The starting design is a 75-residue minibinder modelled against a sulfotransferase family protein from Bacteroidota.

Target: MHIYYSLLNIHRRLVGTHQRNADWSKVKLISIHIPKTAGTSFIHSLKKQYGHQKVARIDINDNRARINKIPVSKAYLYKNTTVIHGHFTIGLLHNHLNLFPSIPIITWLRDPVERVISNYYYLYKRLDEELNEEKKGLNILSKMRRSLLEYAQDERNCNRMSKFLNGIDLEDFFFIGIVENYDEDIQELSRKLNWSTLEIVTHNKTGTVNKPVVDEQTKALIRSYNKKDQALYEQALALRK

Starting design: DDDFETNLDFFMYISDLMLLVKGVKEAFYDEDRRELVIILESGEVKIFKINAPEEGIRREIHRTIRNFLREFGRQ

The two are predicted to dock like this:
């Protein structure tokens, strides 16, 4: 644990009164981060443009909400939060934070087939790392691991972008970025938000390191399991011209 | 693991990771109970108490998953 993080927590305890309900009236932007689309580079751009204290990272699953990595019951929220970014659906955000519906909403989408393949091989590598005990005489990975197609056809791994954006029509987004066109799209977003100081650091996050080539028949099957996401992606491409 | 911006990102990752394992129906970390829950396709529920301070939770979950997978894979 970094000394800075420990000191920041102590400071919040020593100088802050009980944090009242955060003043959400200053929120100008809601950024929905769909996992495995735009990575950490986008939140860094938001923090650079708006200031670290004006960007709140909010993550909501089922019945739990977190602000800046801390459970809501213990969180410190800066009074003038301007941007909300994180893993949530708009419905979950409203249930927990009661935000106004007029705030501009943005997101990033990715080719759904590539998102599934990239996520599978990322998890495969991580599972292999967890089980890398061959020196102990255990060989269990080959028996236990689902194949790419077994993984991809599981309903829980299908249409994940559509599930994340449930409750919002694409036409109602202020901006939809395409990960495959990140450098151009973040410049367009910058123009739409009147960002005056954005230096586009092209951290090319297309780190497809260690991803095997997947044949076209397999890709076609994965696409067929993700029809809602494919339609969503194609609609997004048509809308942003 | 340094790739995770938040513990929630890590917990979501764990749930996704365990779906790669044949015979696992669902897995998740219950923060309130401090329990890793693994539901098998057989219907059996495995519950592992995570005894670690907040800064050690991820490491302890990794260790617990590793031990589970080794035992489960021997069947």
């Amino acid at each position: 644990m970094h000394i800075y993080y420990s000191l920041l927590n102590i400071h919040r305890r020593l100088v802050g009164t009980h944090q009242r309900n955060a003043d959400w009236s200053k929120v100008k932007l809601i950024s929905i981060h769909i996992p495995k689309t735009a990575g950490t580079s986008f939140i860094h751009s938001l923090k650079k443009q708006y200031g670290h204290q004006k960007v709140a990272r909010i993550d909501i699953n089922d019945n739990r909400a977190r602000i800046n990595k801390i459970p809501v019951s213990k969180a410190y929220l800066y009074k003038n939060t301007t941007v909300i970014h994180g893993h949530f659906t708009i419905g979950l955000l409203h249930n927990h934070l009661n935000l106004f519906p007029s705030i501009p909403i943005i997101t990033w989408l990715r080719d759904p087939v590539e998102r599934v393949i990239s996520n599978y091989y990322y998890l495969y590598k991580r599972l292999d790392e967890e089980l890398n005990e061959e020196k102990k005489g255990l060989n269990i990975l080959s028996k236990m691991r689902r194949s790419l197609l077994e993984y991809a056809q599981d309903e829980r791994n299908c249409n994940r972008m559509s599930k994340f954006l449930n409750g919002i029509d694409l036409e109602d987004f202020f901006f939809i970025g395409i990960v495959e066109n990140y450098d151009e799209d973040i410049q367009e977003l910058s123009r739409k938000l009147n960002w005056s100081t954005l230096e586009i650091v092209t951290h090319n996050k297309t780190g497809t390191v260690n991803k095997p080539v997947v044949d076209e028949q397999t890709k076609a099957l994965i696409r067929s399991y993700n029809k809602k996401d494919q339609a969503l992606y194609e609609q997004a491409l048509a809308l942003r011209k | 693991d340094d790739d995770f911006e938040t513990n929630l990102d890590f917990f979501m990752y764990i749930s996704d990771l365990m779906l790669l394992v044949k015979g696992v129906k669902e897995a998740f970390y219950d923060e309130d109970r401090r329990e890793l829950v693994i539901i098998l396709e057989s219907g059996e529920v495995k519950i592992f108490k995570i005894n670690a301070p907040e800064e050690g939770i991820r490491r302890e979950i990794h260790r617990t998953i590793r031990n589970f997978l080794r035992e489960f894979g021997r069947q």

The binder's first helix lays Tyr13, Leu17 and Leu20 against the target helix bearing Leu123 and Leu127. Its acidic N-terminal loop reaches target Arg57 and His87, and its second helix meets target Glu130, Leu131 and Met144. All structures and outcomes here are computed, and none is confirmed by experiment. Mutations are always in the binder and carry forward only when a mutant beats the running best, initially this design.

Against the running best, Asp9→Asn with Leu20→Trp is predicted to lose on binding. Asn9 gives up the salt bridge to target Arg57 and the hydrogen bond to His87. Trp20 stays in leucine's largely hydrophobic pocket, hydrogen-bonding to the backbone of target Tyr120 but leaving Tyr151. The binder shifts, and either the lost charge or the added bulk could be responsible.

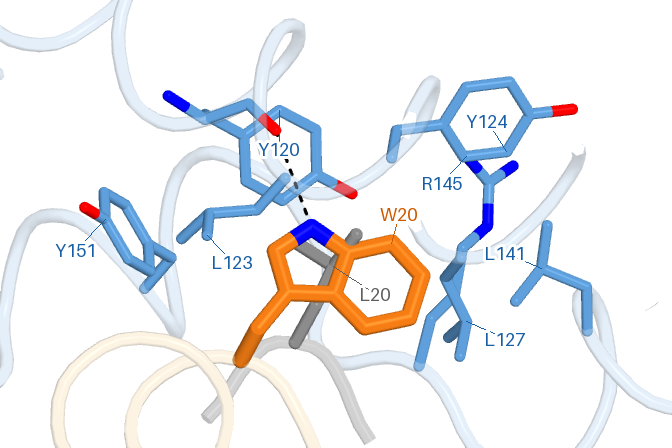
Leu20→Trp beside target Tyr120, Leu123, Tyr124 and Leu127, with the old side chain gray, the new one orange and target residues blue. The close-ups each come from a single predicted structure, whose polar contacts are dashed; the text goes by what most predictions agree on, which may be fewer bonds.

Asp1→Gln with Leu20→Trp is expected to make a much looser binder. Neither residue at position 1 holds the target steadily, and Trp20 keeps leucine's partners. However, the binder moves, and its Thr6 loses a hydrogen bond to target Asp59. The larger ring may fit only by displacing the rest of the interface.

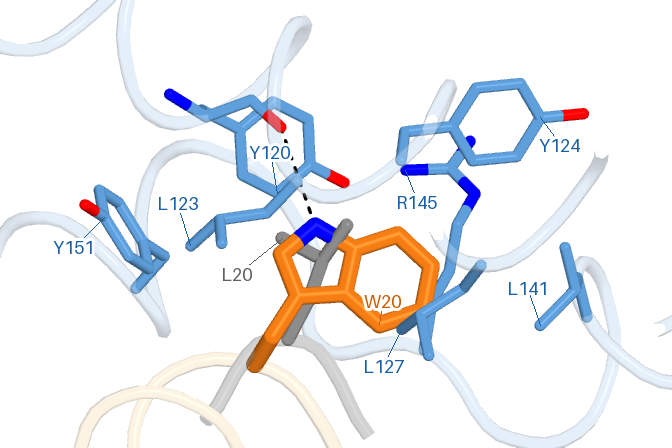
Leu20→Trp among target Tyr120, Tyr124, Leu127 and Tyr151.

For Lys25→Glu with Leu69→Glu, the predicted verdict is a large loss. Lys25 had a backbone hydrogen bond to target Arg156, and Leu69 rested on target Leu131 and Met144. The mutant cannot be placed reliably, so its contacts are unknown, though a carboxylate would be a poor match for that greasy patch.

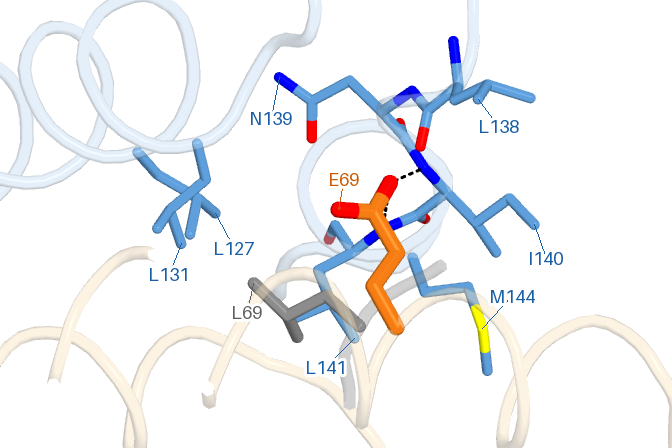
Leu69→Glu near target Leu131, Ile140 and Met144.

The modelled effect of Thr6→Phe with Leu8→Tyr is that binding gets stronger. The N-terminal loop resettles. Position 6 leaves target Arg57, Asp59 and Lys69 to lie against Thr40, Ile43 and His44. Position 8 moves from target Asp59, Ile60 and Asn61 to Pro35, Tyr122 and Leu123, and hydrogen-bonds to Asn119. The rings plausibly bury more nonpolar surface, though their shares cannot be separated. Both join the running best.

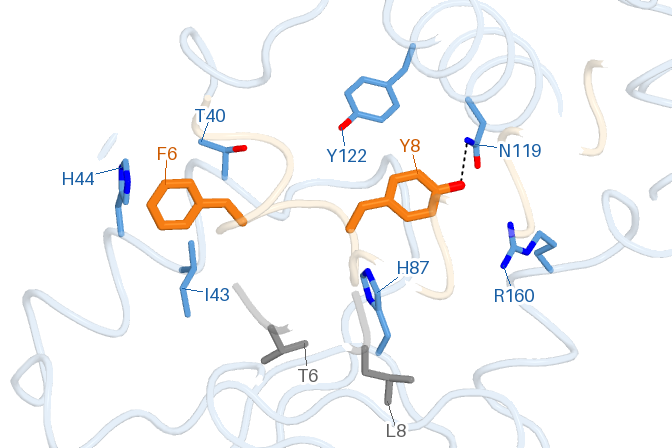
Leu8→Tyr and Thr6→Phe near target Thr40, His44, Asn119 and Tyr122, with the old binder laid onto the new pose.

With Asp9→Glu and Phe11→Lys, the binder is predicted to hold less tightly. Glu9 still touches target His87 but loses the backbone hydrogen bond to it. Lys11 abandons phenylalanine's contact with target Arg66 and only grazes Asp62. As the binder shifts, its Tyr8 lets go of target Pro35, Asn119 and Tyr122, which may be the main cost.

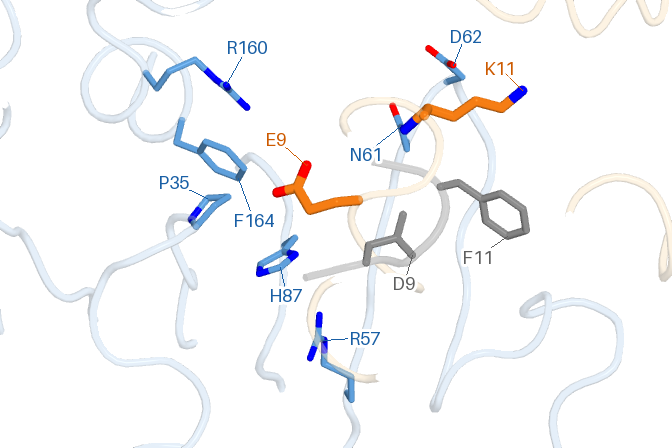
Asp9→Glu and Phe11→Lys near target Arg57, Asp62 and His87.

The Leu20→Lys, Glu54→Arg mutant is computed to be by far the weaker binder. It docks differently, with Lys20 out of the pocket and against target Met144, and Arg54 lacking glutamate's salt bridge to target Lys74. Burying a charge is costly and like charges repel, so either mutation could disfavor the old arrangement.

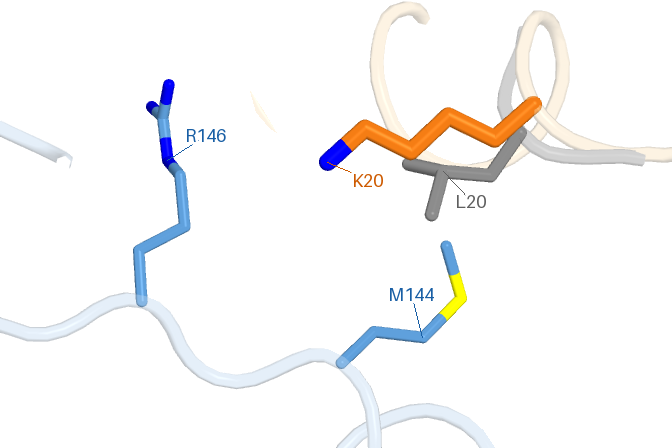
Leu20→Lys near target Met144 and Arg146, with the old binder laid onto the new pose.

Against the running best, the combination of Asp9→Glu, Lys25→Tyr and Arg70→Tyr is predicted to lose heavily. Glu9 leaves target Asp59 and His87, and binder Arg66 loses its salt bridge to target Glu130. Both tyrosines gain contact where there was little, Tyr25 with target Arg156 and Tyr70 with target Ile140, but apparently not enough to compensate.

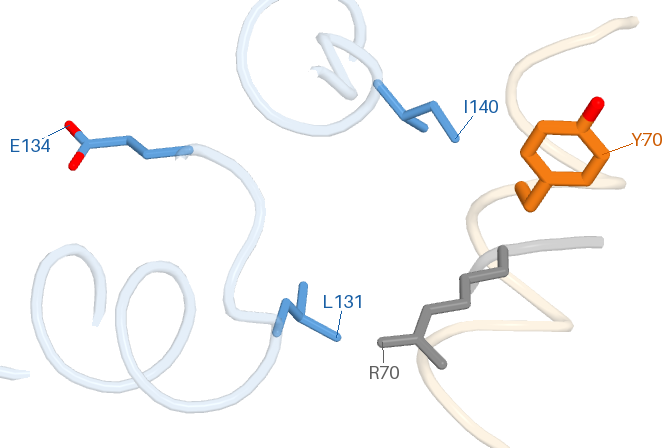
Arg70→Tyr near target Leu131, Glu134 and Ile140.

Phe11→Leu, Glu31→Asp and Arg66→Trp together are expected to make a far looser binder. Leu11 hardly reaches target Arg66, while Asp31 keeps its salt bridge to that arginine but leaves Arg64 and Pro71. Trp66 trades the salt bridge with target Glu130 for nonpolar contact with Leu131, Leu138 and Ile140. The binder shifts, and the new packing seems a poor return for these losses.

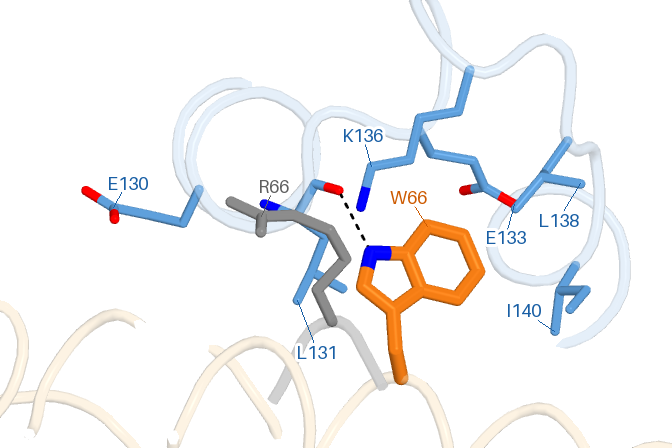
Arg66→Trp near target Glu130, Leu131, Leu138 and Ile140.

For Phe11→Lys, Leu20→Ala and Glu54→Asp, the computed verdict is a loss. Lys11 leaves target Arg66 and this time forms a salt bridge with Asp62. Ala20 keeps the backbone bond to target Arg146 but is too small to fill the pocket, and the shorter Asp54 scarcely reaches target Lys74. The emptied pocket is a plausible cause, although binder Arg66 also loses its salt bridge.

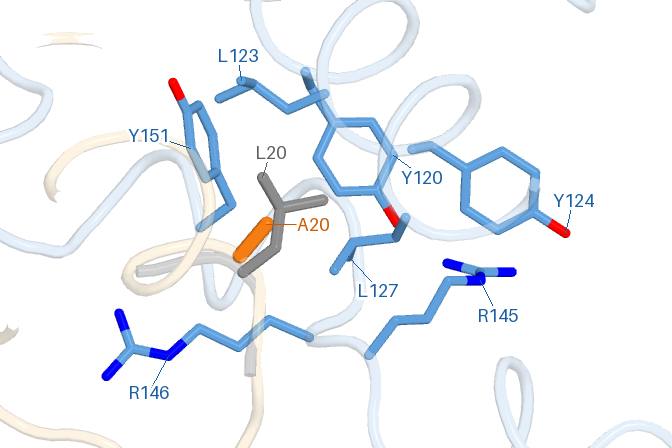
Leu20→Ala among target Tyr120, Leu123, Tyr124 and Arg146.

The predicted effect of Leu20→Gln with Arg66→Tyr is that binding gets weaker. Gln20 hydrogen-bonds to target Arg145 and the Tyr120 backbone but stops packing against Tyr124 and Leu127. Tyr66 exchanges the salt bridge to target Glu130 for contact with Leu131 and Ile140. Each site probably gets the less suitable chemistry: an amide in a hydrophobic pocket, and a neutral ring in place of a charge partner.

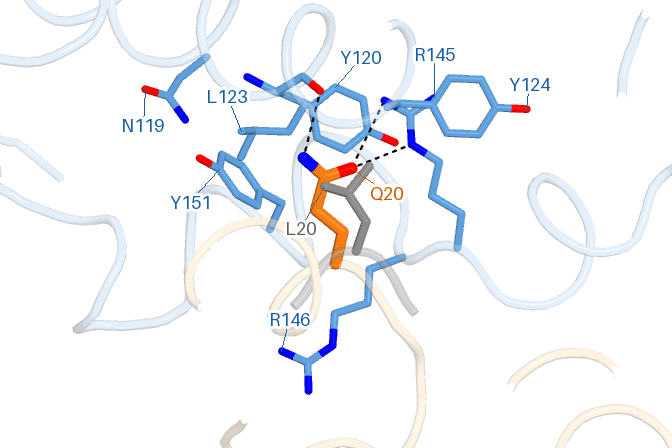
Leu20→Gln among target Tyr120, Tyr124, Arg145 and Tyr151.

With Ser15→Lys, Lys25→Tyr and His62→Arg, the binder is predicted to bind more tightly. Lys15 forms a salt bridge to target Asp62, where serine had no steady partner. Arg62 turns histidine's simple contact with target Glu130 into a salt bridge, and Tyr25 makes a backbone hydrogen bond to target Arg156. Long basic side chains suit these acids and may explain the gain, but none is tested alone. All three join the running best.

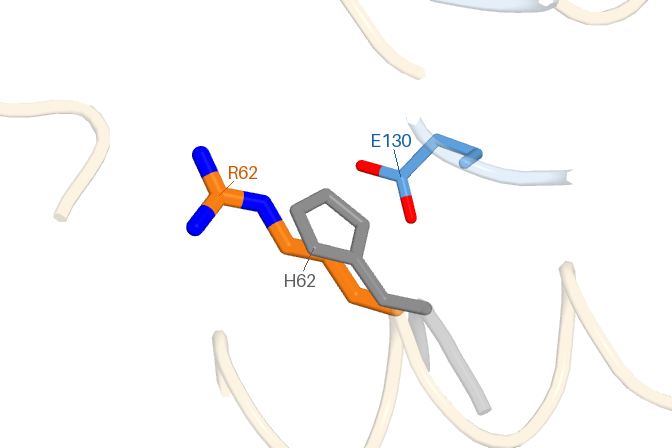
His62→Arg beside target Glu130.

The Tyr8→Leu, Glu26→Asp mutant is expected to be the weaker binder. Leu8 still touches target Pro35 and Tyr122 and adds His87, but it loses Leu123 and has no hydroxyl to offer Asn119. Position 26 is marginal to the interface with either acid, so the missing tyrosine is the likelier reason.

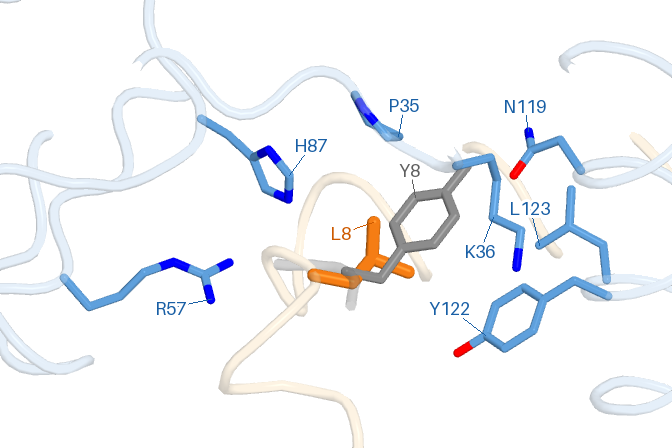
Tyr8→Leu near target Pro35, His87, Asn119 and Tyr122.

Against the running best, Leu40→Arg with Leu69→Lys is computed to lose on binding. Position 40 has no steady target contact before or after. Lys69 stays on target Leu131 and hydrogen-bonds to its backbone, but leaves Met144 and brings a positive charge near Lys136. That suggests a mismatch, though Arg40 could also affect the binder's own fold.

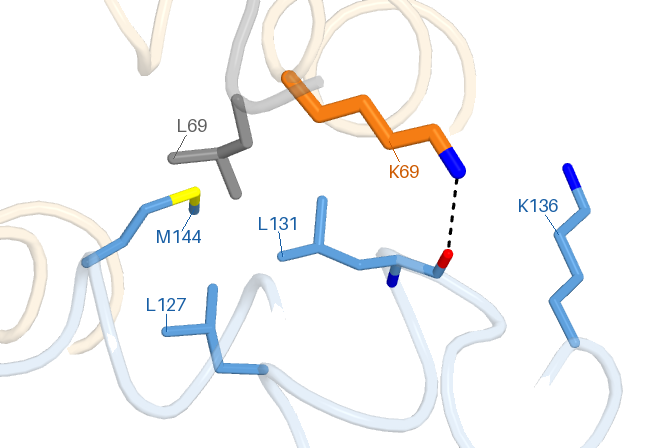
Leu69→Lys near target Leu131, Lys136 and Met144.

Lys15→His with Lys22→Tyr is expected to make a much looser binder. His15, shorter and mostly neutral, drops the salt bridge to target Asp62. Tyr22 retains the backbone bond to target Met144 and the packing on Met144 and Arg146, but loses Arg145. The broken charge pair may matter, though these contacts hardly explain so large a drop.

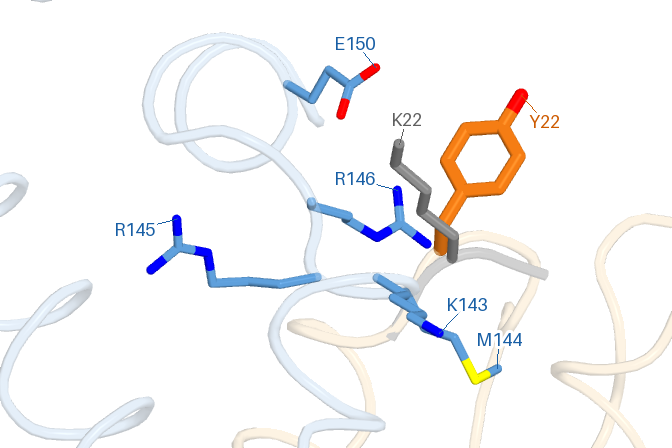
Lys22→Tyr near target Met144, Arg145 and Arg146.

For Asp16→Gln, Leu20→Phe and Arg62→Lys, the predicted verdict is a large loss. Lys62 preserves the salt bridge to target Glu130, but neutral Gln16 gives up the one to target Arg160. Phe20 stays in the pocket without touching target Tyr151, and binder Tyr8 loses its hold on target Pro35, Asn119 and Tyr122. The missing charge and the bulkier ring could both contribute.

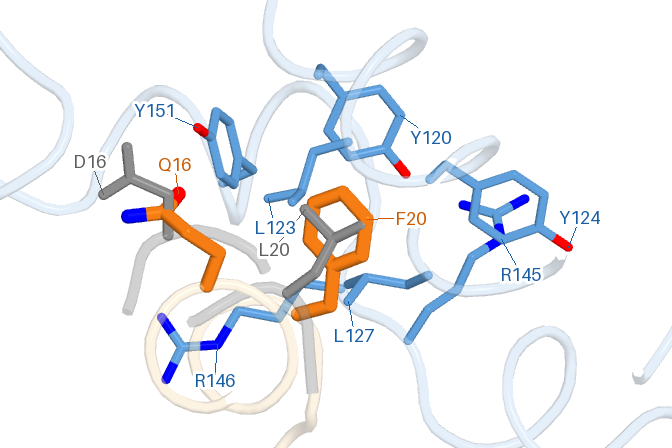
Leu20→Phe and Asp16→Gln, with target Tyr120, Leu123, Tyr124 and Tyr151.

The computed effect of Lys15→Glu with Leu69→Tyr is that binding gets much weaker. Glu15 turns from target Asp62 to Asn61, Asn63 and Arg64, while Tyr69 keeps leucine's partners and adds target Leu127. Elsewhere, binder Asp32 and Glu54 lose their salt bridges to target Arg64 and Lys74. Glu15 may compete for that arginine, so its new contacts need not be a net gain.

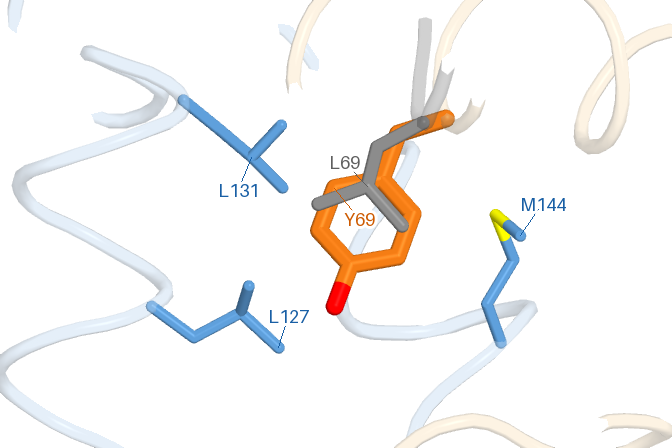
Leu69→Tyr beside target Leu127, Leu131 and Met144.

With Phe11→Met, Leu20→Gln and Asp32→Glu, the modelled binder appears to hold less tightly. Met11 still touches target Arg66 but loses a backbone hydrogen bond to Asn61, and Glu32 keeps the salt bridge to target Arg64. Gln20 again swaps packing on target Tyr124 and Leu127 for hydrogen bonds, here to the Tyr120 and Tyr124 backbones. These probably fail to repay the burial of an amide.

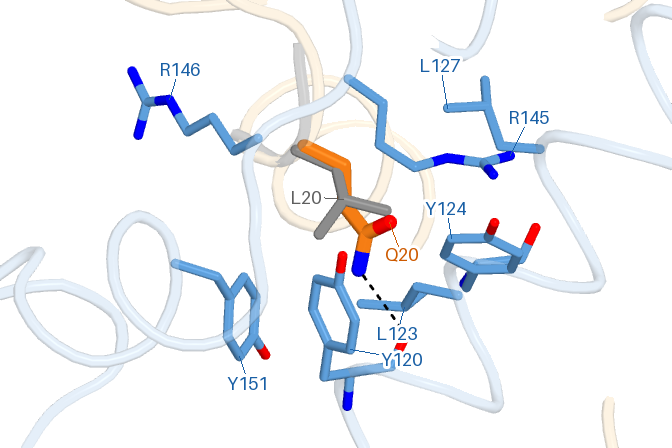
Leu20→Gln among target Tyr120, Leu123, Tyr124 and Tyr151.

The best design overall carries Thr6→Phe, Leu8→Tyr, Ser15→Lys, Lys25→Tyr and His62→Arg. It is predicted to bind far better than the starting design, with a confidently modelled interface.

Final design: DDDFEFNYDFFMYIKDLMLLVKGVYEAFYDEDRRELVIILESGEVKIFKINAPEEGIRREIRRTIRNFLREFGRQ

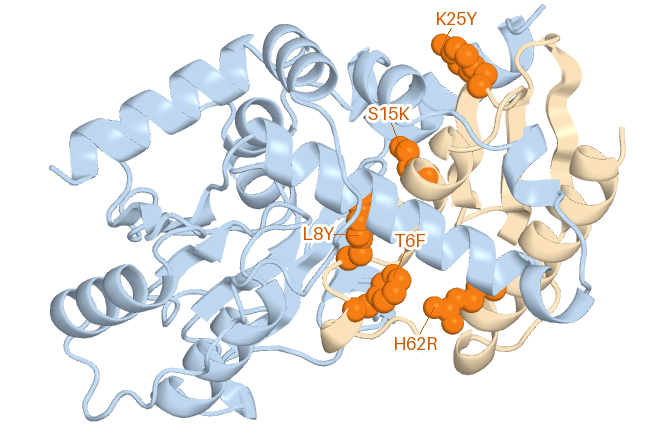
The whole final complex, with the target pale blue, the binder pale orange and side chains that differ from the start as orange spheres.

The predictions favor a hydrophobic center on the binder's first helix, with Tyr13 and Leu17 over target Leu123 and Arg126, and Leu20 in the pocket of target Tyr120, Leu123, Tyr124, Leu127 and Tyr151. Every mutant replacing Leu20 fares worse, whether with a larger, smaller, polar or charged residue, although each carries other mutations too. Leucine is also preferred at binder position 69, against target Leu131 and Met144. Position 8 favors tyrosine, which offers both a ring for packing and a hydroxyl for target Asn119. The case for Phe6 and Tyr25 is less certain: Phe6 is not among the final model's contacts, and Tyr25 bonds through its backbone, as the starting lysine did.

Around this center, the predictions favor matched charges. Binder Lys15 pairs with target Asp62, and binder Arg62 and Arg66 with target Glu130. Binder Asp16, Glu31, Asp32 and Glu54 meet target Arg160, Arg66, Arg64 and Lys74, respectively. Asp9 and Phe11 are worth keeping, as are the backbone bonds from binder positions 20 and 22 to target Arg146 and Met144. The models argue against putting charges on the hydrophobic patches, trading salt bridges for aromatic packing, and adding local contacts at the expense of established ones elsewhere.